Engineer: The site is a helical surface where leucines, a methionine and a tyrosine lie among charged side chains. How does a nanobody cover the greasy part without burying a charge or crowding the helices? The target is a PucR C-terminal helix-turn-helix domain-containing protein from a bioreactor metagenome.

Target sequence: MKNPEVLRELEGEFLGPLREYDAKNGTDLISTLRCYLENDASVQLLSSLTGVHRNTINYKIKQIRRILGRELTEEHKLKLLLAFYMQDLLK

Starting nanobody: QVQLQESGGGLVQAGGSLRLSCAASGNISSLGIFGWYRQAPGKEREFVAGILRANTAYADSVKGRFTISRDNAKNTVYLQMNSLKPEDTAVYYCAAVLISKKGSYWGQGTQVTVSS

Structure prediction before any mutation:
């Protein structure tokens, strides 16, 4: 298995806590984060594409920020997208 | 439509260097993600390096020896490969993903052969 360094860097800080939360609570915060980032970090665009109300998406994004305990800076958003897509290309 | 063309592969002695280039053409977004992957005979394709704007990532086996970079004016991504080892022998592929579109694109591959 090829493990890019970006996945390891992001796992402990971002993806691990969200995965643990999703497993414990039956939520979909990792998949919500990925879709949000793929749609220009736009709650409005994600709402239009999925049919989920903006308020629900906003609540999930707030939960993500609370669980991570930090802001998603532009650099964090780009590193997360890099990690998601680099892994996808291996499949 | 995006088209990727790799160049710069070849035969080199261990300890040597090569620079791979990947020229991209077509409708390239400024937010596109580019990467280098490699496949050695009998092995699965593996990630080598990726770039999104100024953010880069490397496989552990190449970190410190390889550098990915991008020239946005030329729509070209480079892989500078230093301190090459026989284990780096593979076909190297350039790949790209446009962030707002989920399509992926691959080049044809360029052979790198490192002799001991």
């Amino acid at each position: 298995m090829k493990n890019p360094e970006v996945l390891r860097e992001l796992e402990g800080e971002f993806l691990g806590p969200l995965r643990e939360y999703d497993a414990k609570n039956g939520t979909d915060l990792i998949s919500t984060l990925r879709c949000y980032l793929e749609n220009d970090a736009s709650v409005q665009l994600l709402s239009s594409l999925t049919g989920v109300h903006r308020n629900t998406i906003n609540y999930k994004i707030k939960q993500i920020r609370r669980i991570l305990g930090r802001e998603l800076t532009e650099e964090h958003k780009l590193k997360l997208l890099l990690a998601f897509y680099m892994q996808d290309l291996l499949k | 439509q995006v088209q990727l063309q790799e160049s710069g592969g070849g035969l080199v002695q261990a300890g040597g260097s090569l620079r791979l280039s990947c020229a991209a053409s077509g409708n390239i977004s400024s937010l596109g993600i580019f990467g280098w992957y490699r496949q050695a005979p009998g092995k699965e394709r593996e990630f080598v390096a990726g770039i999104l704007r100024a953010n880069t990532a490397y496989a552990d086996s190449v970190k410190g020896r390889f550098t990915i970079s991008r020239d946005n004016a030329k729509n070209t991504v480079y892989l500078q490969m230093n301190s090459l080892k026989p284990e780096d022998t593979a076909v190297y592929y350039c790949a790209a993903v446009l962030i707002s579109k989920k399509g992926s694109y691959w080049g044809q591959g360029t052979q790198v052969t490192v002799s001991s």

Analyst: Every structure and binding outcome here is a prediction from modeled complexes, not a measurement. Numbering runs sequentially along each chain, not by an antibody scheme. At the start, binder Y37, F47, V97 and W106 together cover target M86, L89 and L90, while binder I33 and the CDR2 loop lie along the stretch from target L78 to Y85. Binder D60 and K63 form salt bridges with target R8 and E5.

Engineer: Take G to K at position 50 in CDR2, where the glycine grazes target L82 and M86. Would that mutant be preferred over the starting design?

Analyst: No, it is predicted to bind far worse, and no reliable pose emerges. A long, charged side chain probably finds neither room nor a partner against those hydrophobic residues.

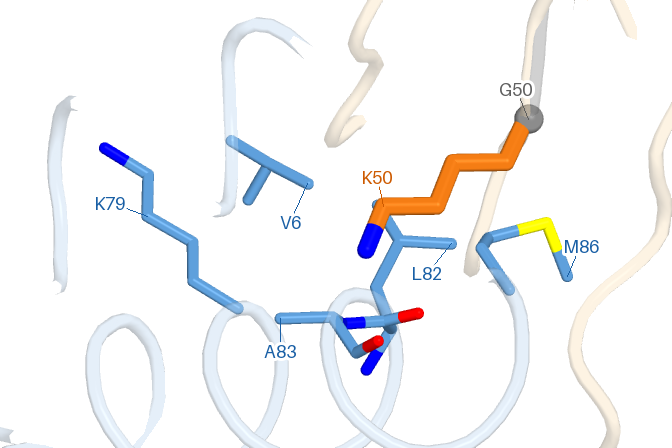
G to K at position 50, overlaid on the earlier pose near target L82 and M86, with the old side chain gray, the new one orange and target residues blue. These views use one predicted model apiece and draw its polar contacts as dashes; some don't hold up in repeat predictions, and the text doesn't count them.

Engineer: S104 in CDR3 lightly touches target L89. Would S to F at position 104 bind better or worse?

Analyst: Worse, by prediction. The mutant has no dependable pose to inspect, so I can only suspect that the ring is awkwardly large here.

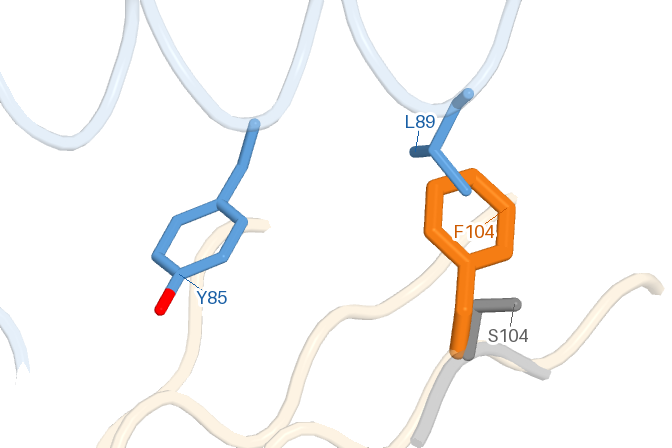
S to F at position 104, overlaid on the earlier pose near target Y85 and L89.

Engineer: I only have budget for improvements. Does R to W at position 53 qualify? That CDR2 arginine rests against target L78.

Analyst: It doesn't; predicted binding falls steeply, and the model finds no convincing placement. Arginine can lay its flexible stem on a leucine and keep its charge in water, which a rigid indole may be unable to imitate.

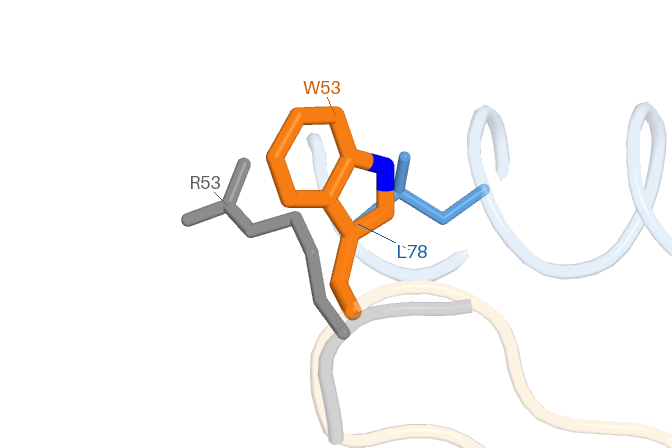
R to W at position 53, overlaid on the earlier pose beside target L78.

Engineer: A59 in CDR2 makes no steady contact with the target. Would A to V at position 59 make any difference?

Analyst: Yes, the mutant is predicted to bind more strongly and becomes the working design. The valine only brushes target M1, while binder L52 gains packing on target L82. The branched side chain may settle the loop, but its own contact hardly explains the gain.

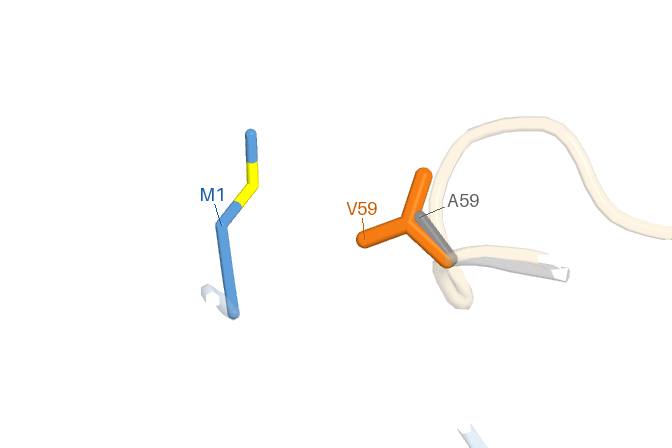
A to V at position 59, beside target M1.

Engineer: N55 in CDR2 lies against target K79. Would you expect N to V at position 55 to loosen the hold?

Analyst: No, the predicted hold is about the same, so the working design keeps asparagine. Valine reaches target L78 as well as K79, but that extra hydrophobic contact brings no clear benefit here.

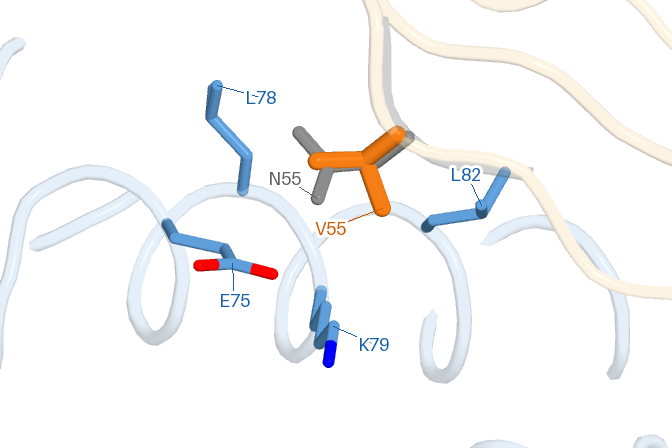
N to V at position 55, near target L78 and K79.

Engineer: Now pair N to V at position 55 with G to N at position 50, from the same contacts at target K79 and at L82 and M86. Is this preferred over the working design?

Analyst: No, neither is predicted to bind better, and the pair is set aside. Binder N50 packs on target L82 and hydrogen-bonds to its backbone, and V55 meets target L78, K79 and L82. However, binder Y37 loses its hydrogen bond to the backbone of target M86, so one bond may simply replace another.

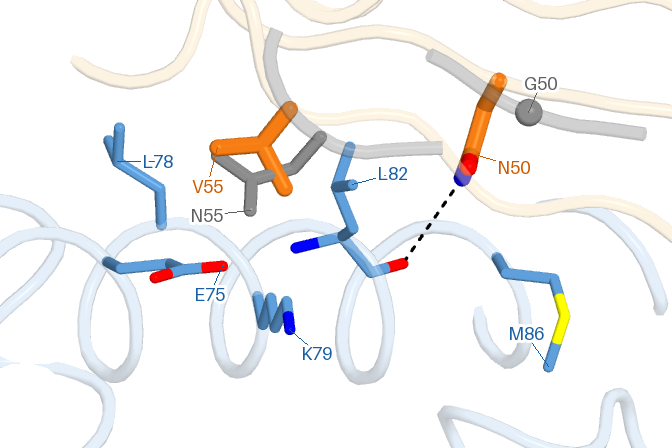
N to V at position 55 and G to N at position 50, near target L78, K79, L82 and M86.

Engineer: What about N to V at position 55 with S to G at position 100? The asparagine sits on target K79, and the CDR3 serine has no steady contact. Better or worse?

Analyst: Better in the prediction, and both changes enter the working design. V55 covers target L78 and K79, the backbone of G100 hydrogen-bonds to target Y85, and binder D60 no longer sits near the like charge of target E5. Since the valine alone is neutral, the glycine probably makes the difference, perhaps by allowing a backbone turn that serine resists.

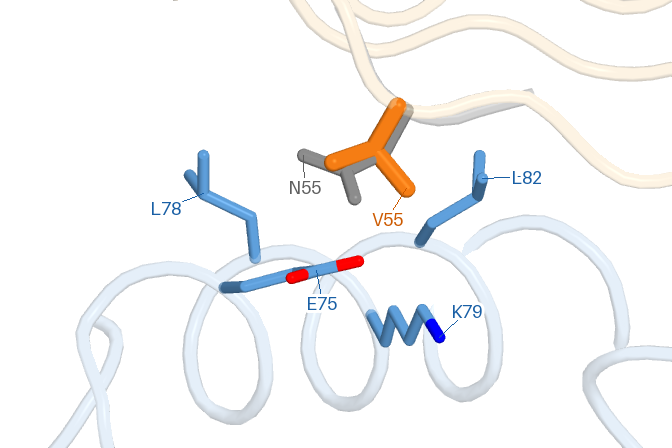
N to V at position 55, near target E75, L78, K79 and L82.

Engineer: L98 in CDR3 just skims target Y85. Does L to I at position 98 earn a place in my budget?

Analyst: It doesn't; predicted binding is flat. Isoleucine skims the same tyrosine, and rearranging a side chain so little involved seems to matter little.

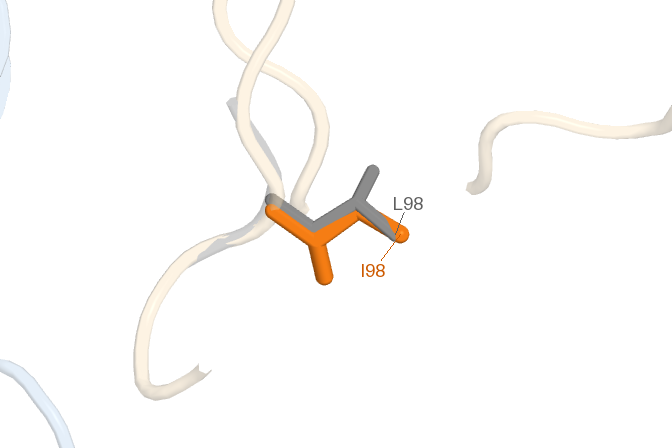
L to I at position 98, with no target residue close enough to draw.

Engineer: L52 in CDR2 packs against target L78 and L82. Would L to V at position 52 bind any differently?

Analyst: Essentially no differently, the model says, so leucine stays. The shorter valine keeps target L78 but loses L82, and binder D60 again approaches target E5. A smaller hydrophobic residue appears adequate here.

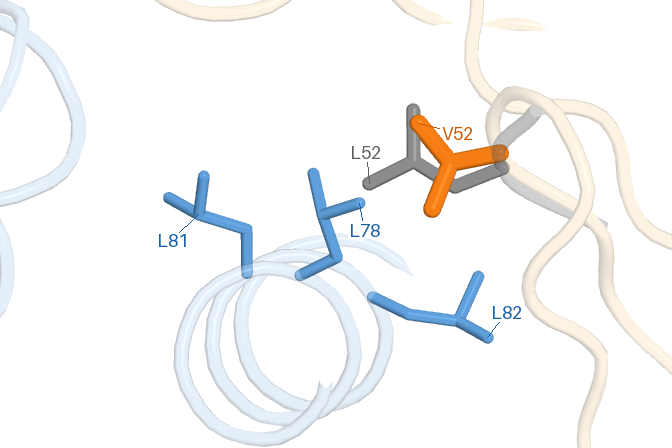
L to V at position 52, near target L78, L81 and L82.

Engineer: Consider L to D at position 52 with S to V at position 104. The leucine covers target L78 and L82, and the serine grazes target L89. Would that loosen the hold?

Analyst: Yes, the predicted hold is far looser, with no trustworthy pose. Forcing a carboxylate against leucines would be costly, but the two changes come together and I cannot divide the blame.

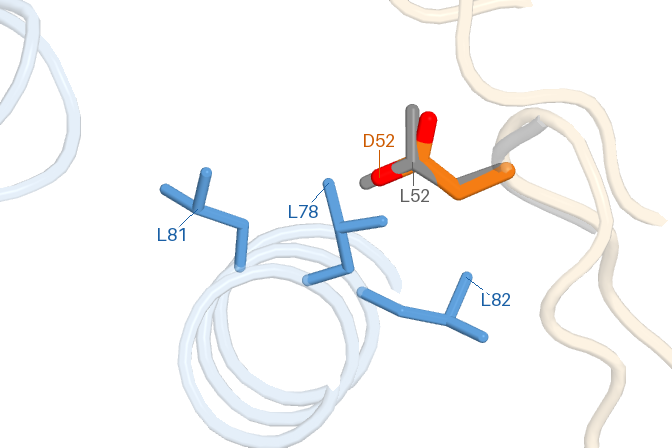
L to D at position 52, overlaid on the earlier pose near target L78, L81 and L82.

Engineer: Would A to D at position 57 with G to M at position 100 be preferred? The CDR2 alanine lightly touches target V6 and L82, and the glycine has its backbone bond to target Y85.

Analyst: No, the working design is predicted to bind better. D57 still only grazes those residues, M100 makes no steady contact, and the Y85 bond disappears, along with binder I99's packing on target E38. A charge in greasy surroundings and a less flexible CDR3 could both contribute.

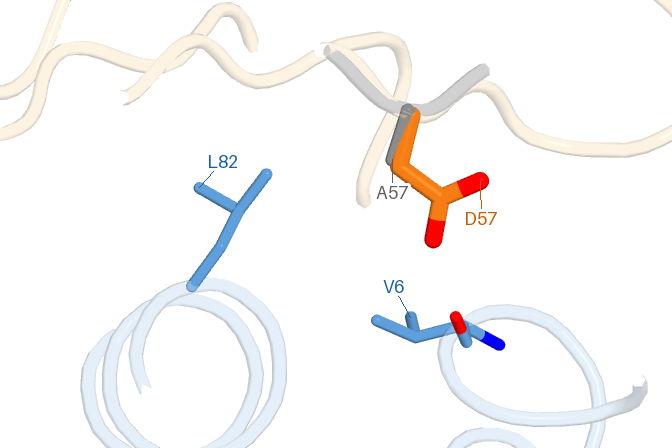
A to D at position 57, near target V6 and L82.

Engineer: Take G to F at position 50 with Y to F at position 58. The glycine brushes target L82 and M86, and the tyrosine brushes target P4 and E5. Better or worse?

Analyst: Far worse, by prediction. F50 packs on target L82, M86 and L89, binder I99 gains packing, and F58 has no steady contact. Yet binder Y37 loses its bond to target M86, L52 leaves target L82, and D60 loses its salt bridge to target R8. The ring at 50 may wedge the surfaces out of register, though the change at 58 could share responsibility.

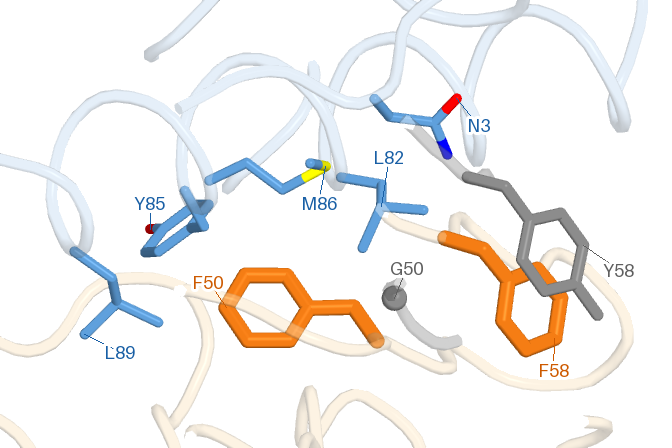
G to F at position 50 and Y to F at position 58, near target L82, Y85, M86 and L89.

Engineer: Does A to L at position 57 qualify as an improvement? The alanine makes only slight contact with target V6 and L82.

Analyst: It qualifies; predicted binding goes up, and leucine joins the working design. It packs against target L82 and A83, probably filling hydrophobic space that alanine is too short to reach and aspartate too polar to suit.

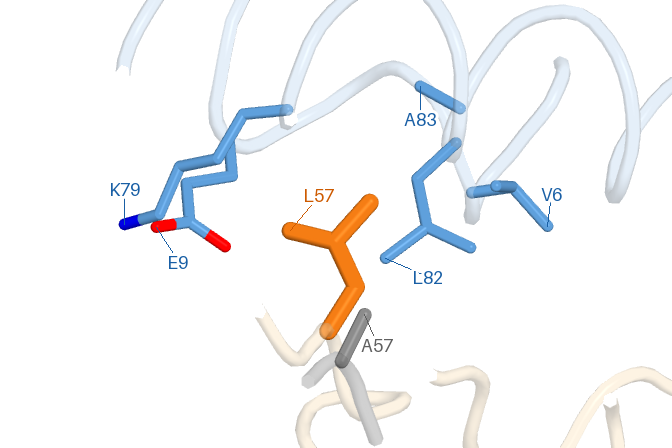
A to L at position 57, near target V6, L82 and A83.

Engineer: Would L to E at position 98 alter binding, given the leucine's faint contact with target Y85?

Analyst: Not appreciably in the model, so leucine remains. Glutamate makes the same faint contact. Tolerance of both isoleucine and a charge suggests that this side chain points mostly away from the interface.

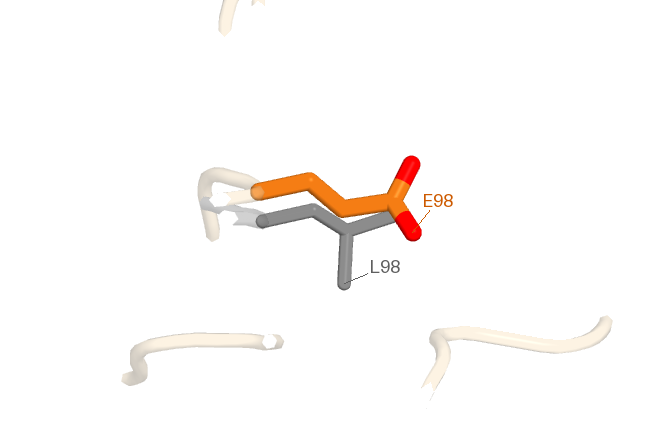
L to E at position 98, with no target residue near enough to show.

Engineer: Combine L to V at position 52, where leucine sits on target L78 and L82, with S to F at position 104, where serine skims target L89. Does the hold loosen?

Analyst: Yes, it is predicted to loosen greatly. V52 keeps both leucine contacts and F104 packs on target D88 and L89, so the contacts don't explain the loss. The single changes on earlier designs make the phenylalanine the likelier cause.

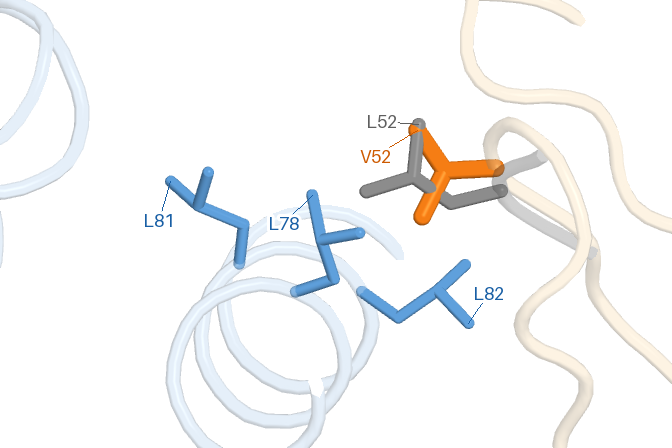
L to V at position 52, beside target L78, L81 and L82.

Engineer: V97 in CDR3 packs against target Y85 and L89. Would V to W at position 97 be preferred?

Analyst: No, the working design is predicted to bind far better. Tryptophan touches the same residues, but binder I33 loses target M86 and Y37 loses target L90, while L52 picks up target L81. The bulky ring probably pushes its neighbors off their partners.

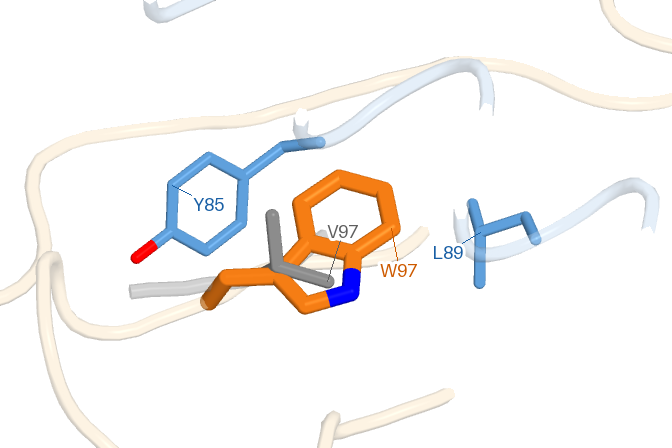
V to W at position 97, near target Y85 and L89.

Engineer: What about V to H at position 55 with V to T at position 97? The first valine covers target L78 and K79, the second target Y85 and L89. Better or worse?

Analyst: Much worse, in the prediction. H55 meets target E75 and L78 but leaves K79, and T97 keeps Y85 but loses L89. Threonine has valine's shape with a hydroxyl replacing a methyl, which may suit this greasy spot poorly, but neither change is isolated.

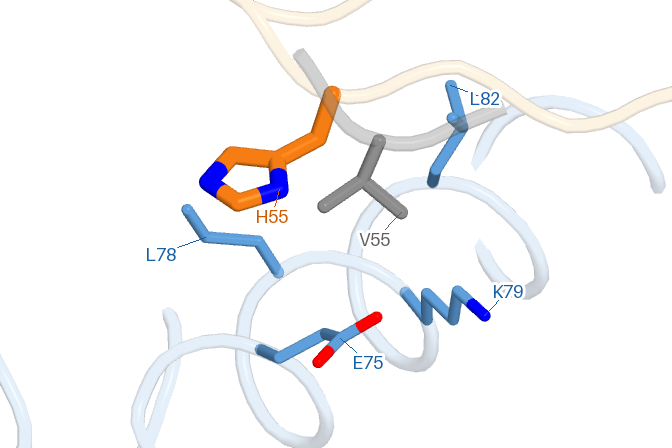
V to H at position 55, near target E75, L78 and K79.

Engineer: Is S to F at position 104, alone on the present working design, worth the budget? The serine still just touches target L89.

Analyst: It isn't; predicted binding goes down. F104 packs on target L89 and binder L52 gains target L81, so the contacts give no obvious reason. The ring may disturb the shape of CDR3.

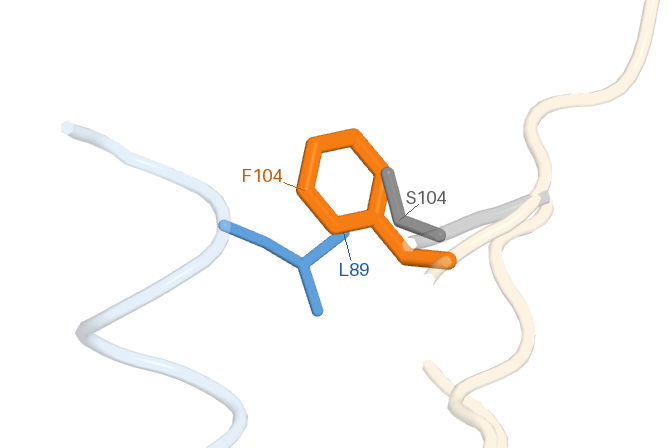
S to F at position 104, beside target L89.

Engineer: I99 in CDR3 rests on target E38 and Y85. Would I to V at position 99 bind any differently?

Analyst: Essentially no differently, by prediction, and isoleucine stays. Valine only brushes target E38, L81 and Y85, so close packing from this side chain seems dispensable.

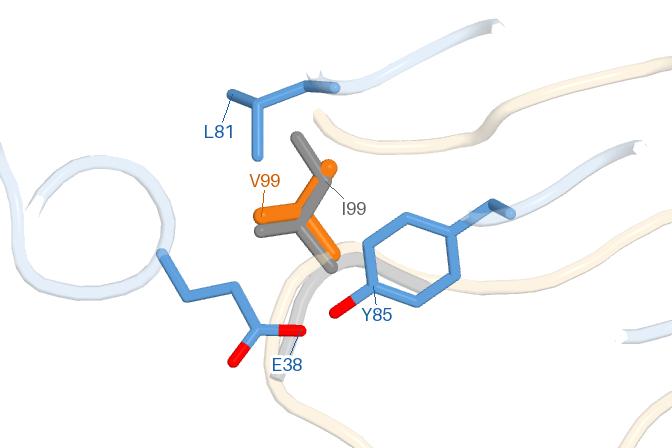
I to V at position 99, near target E38, L81 and Y85.

Engineer: Which design comes out best overall?

Analyst: The one carrying N to V at position 55, A to L at position 57, A to V at position 59 and S to G at position 100. It is predicted to bind far better than the start, with moderate confidence in the modeled interface.

Final sequence: QVQLQESGGGLVQAGGSLRLSCAASGNISSLGIFGWYRQAPGKEREFVAGILRAVTLYVDSVKGRFTISRDNAKNTVYLQMNSLKPEDTAVYYCAAVLIGKKGSYWGQGTQVTVSS

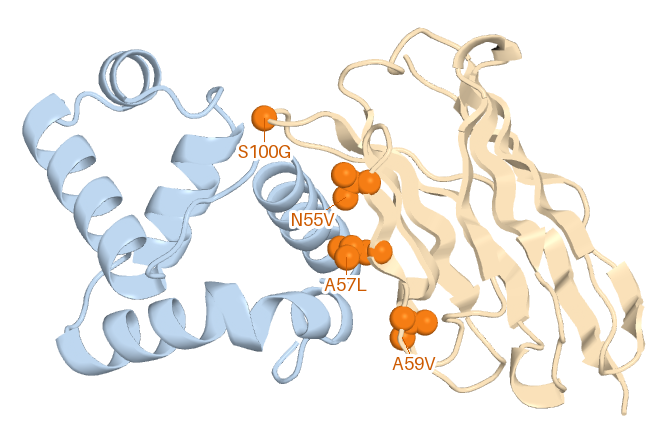
The whole final complex, with the target pale blue, the binder pale orange and side chains that differ from the start as orange spheres.

Engineer: So what does this target want from a binder?

Analyst: The predictions favor closely fitted hydrophobic cover from target L78 to L90. Binder I33, Y37, F47, V97 and W106 together carry the patch at target Y85, M86, L89 and L90, with Y37 also bonding to the M86 backbone. Position 97 seems to need a compact, nonpolar side chain. In CDR2, the models favor leucine at 57 against target L82 and A83, valine at 59 by target E5, and leucine or valine at 52, while 55 accepts asparagine or valine. Glycine at 100 appears to let the backbone bond to target Y85. At the rim, binder D60 and K63 pair with target R8 and E9.

The predictions disfavor lysine at 50, tryptophan at 53 or 97, and phenylalanine at 104. Phenylalanine at 50, aspartate at 52 or 57, and threonine at 97 are also suspect, though each appears only alongside another change. Added bulk is favored where there seems to be hydrophobic room for it, and is best avoided where it displaces the packing already in place.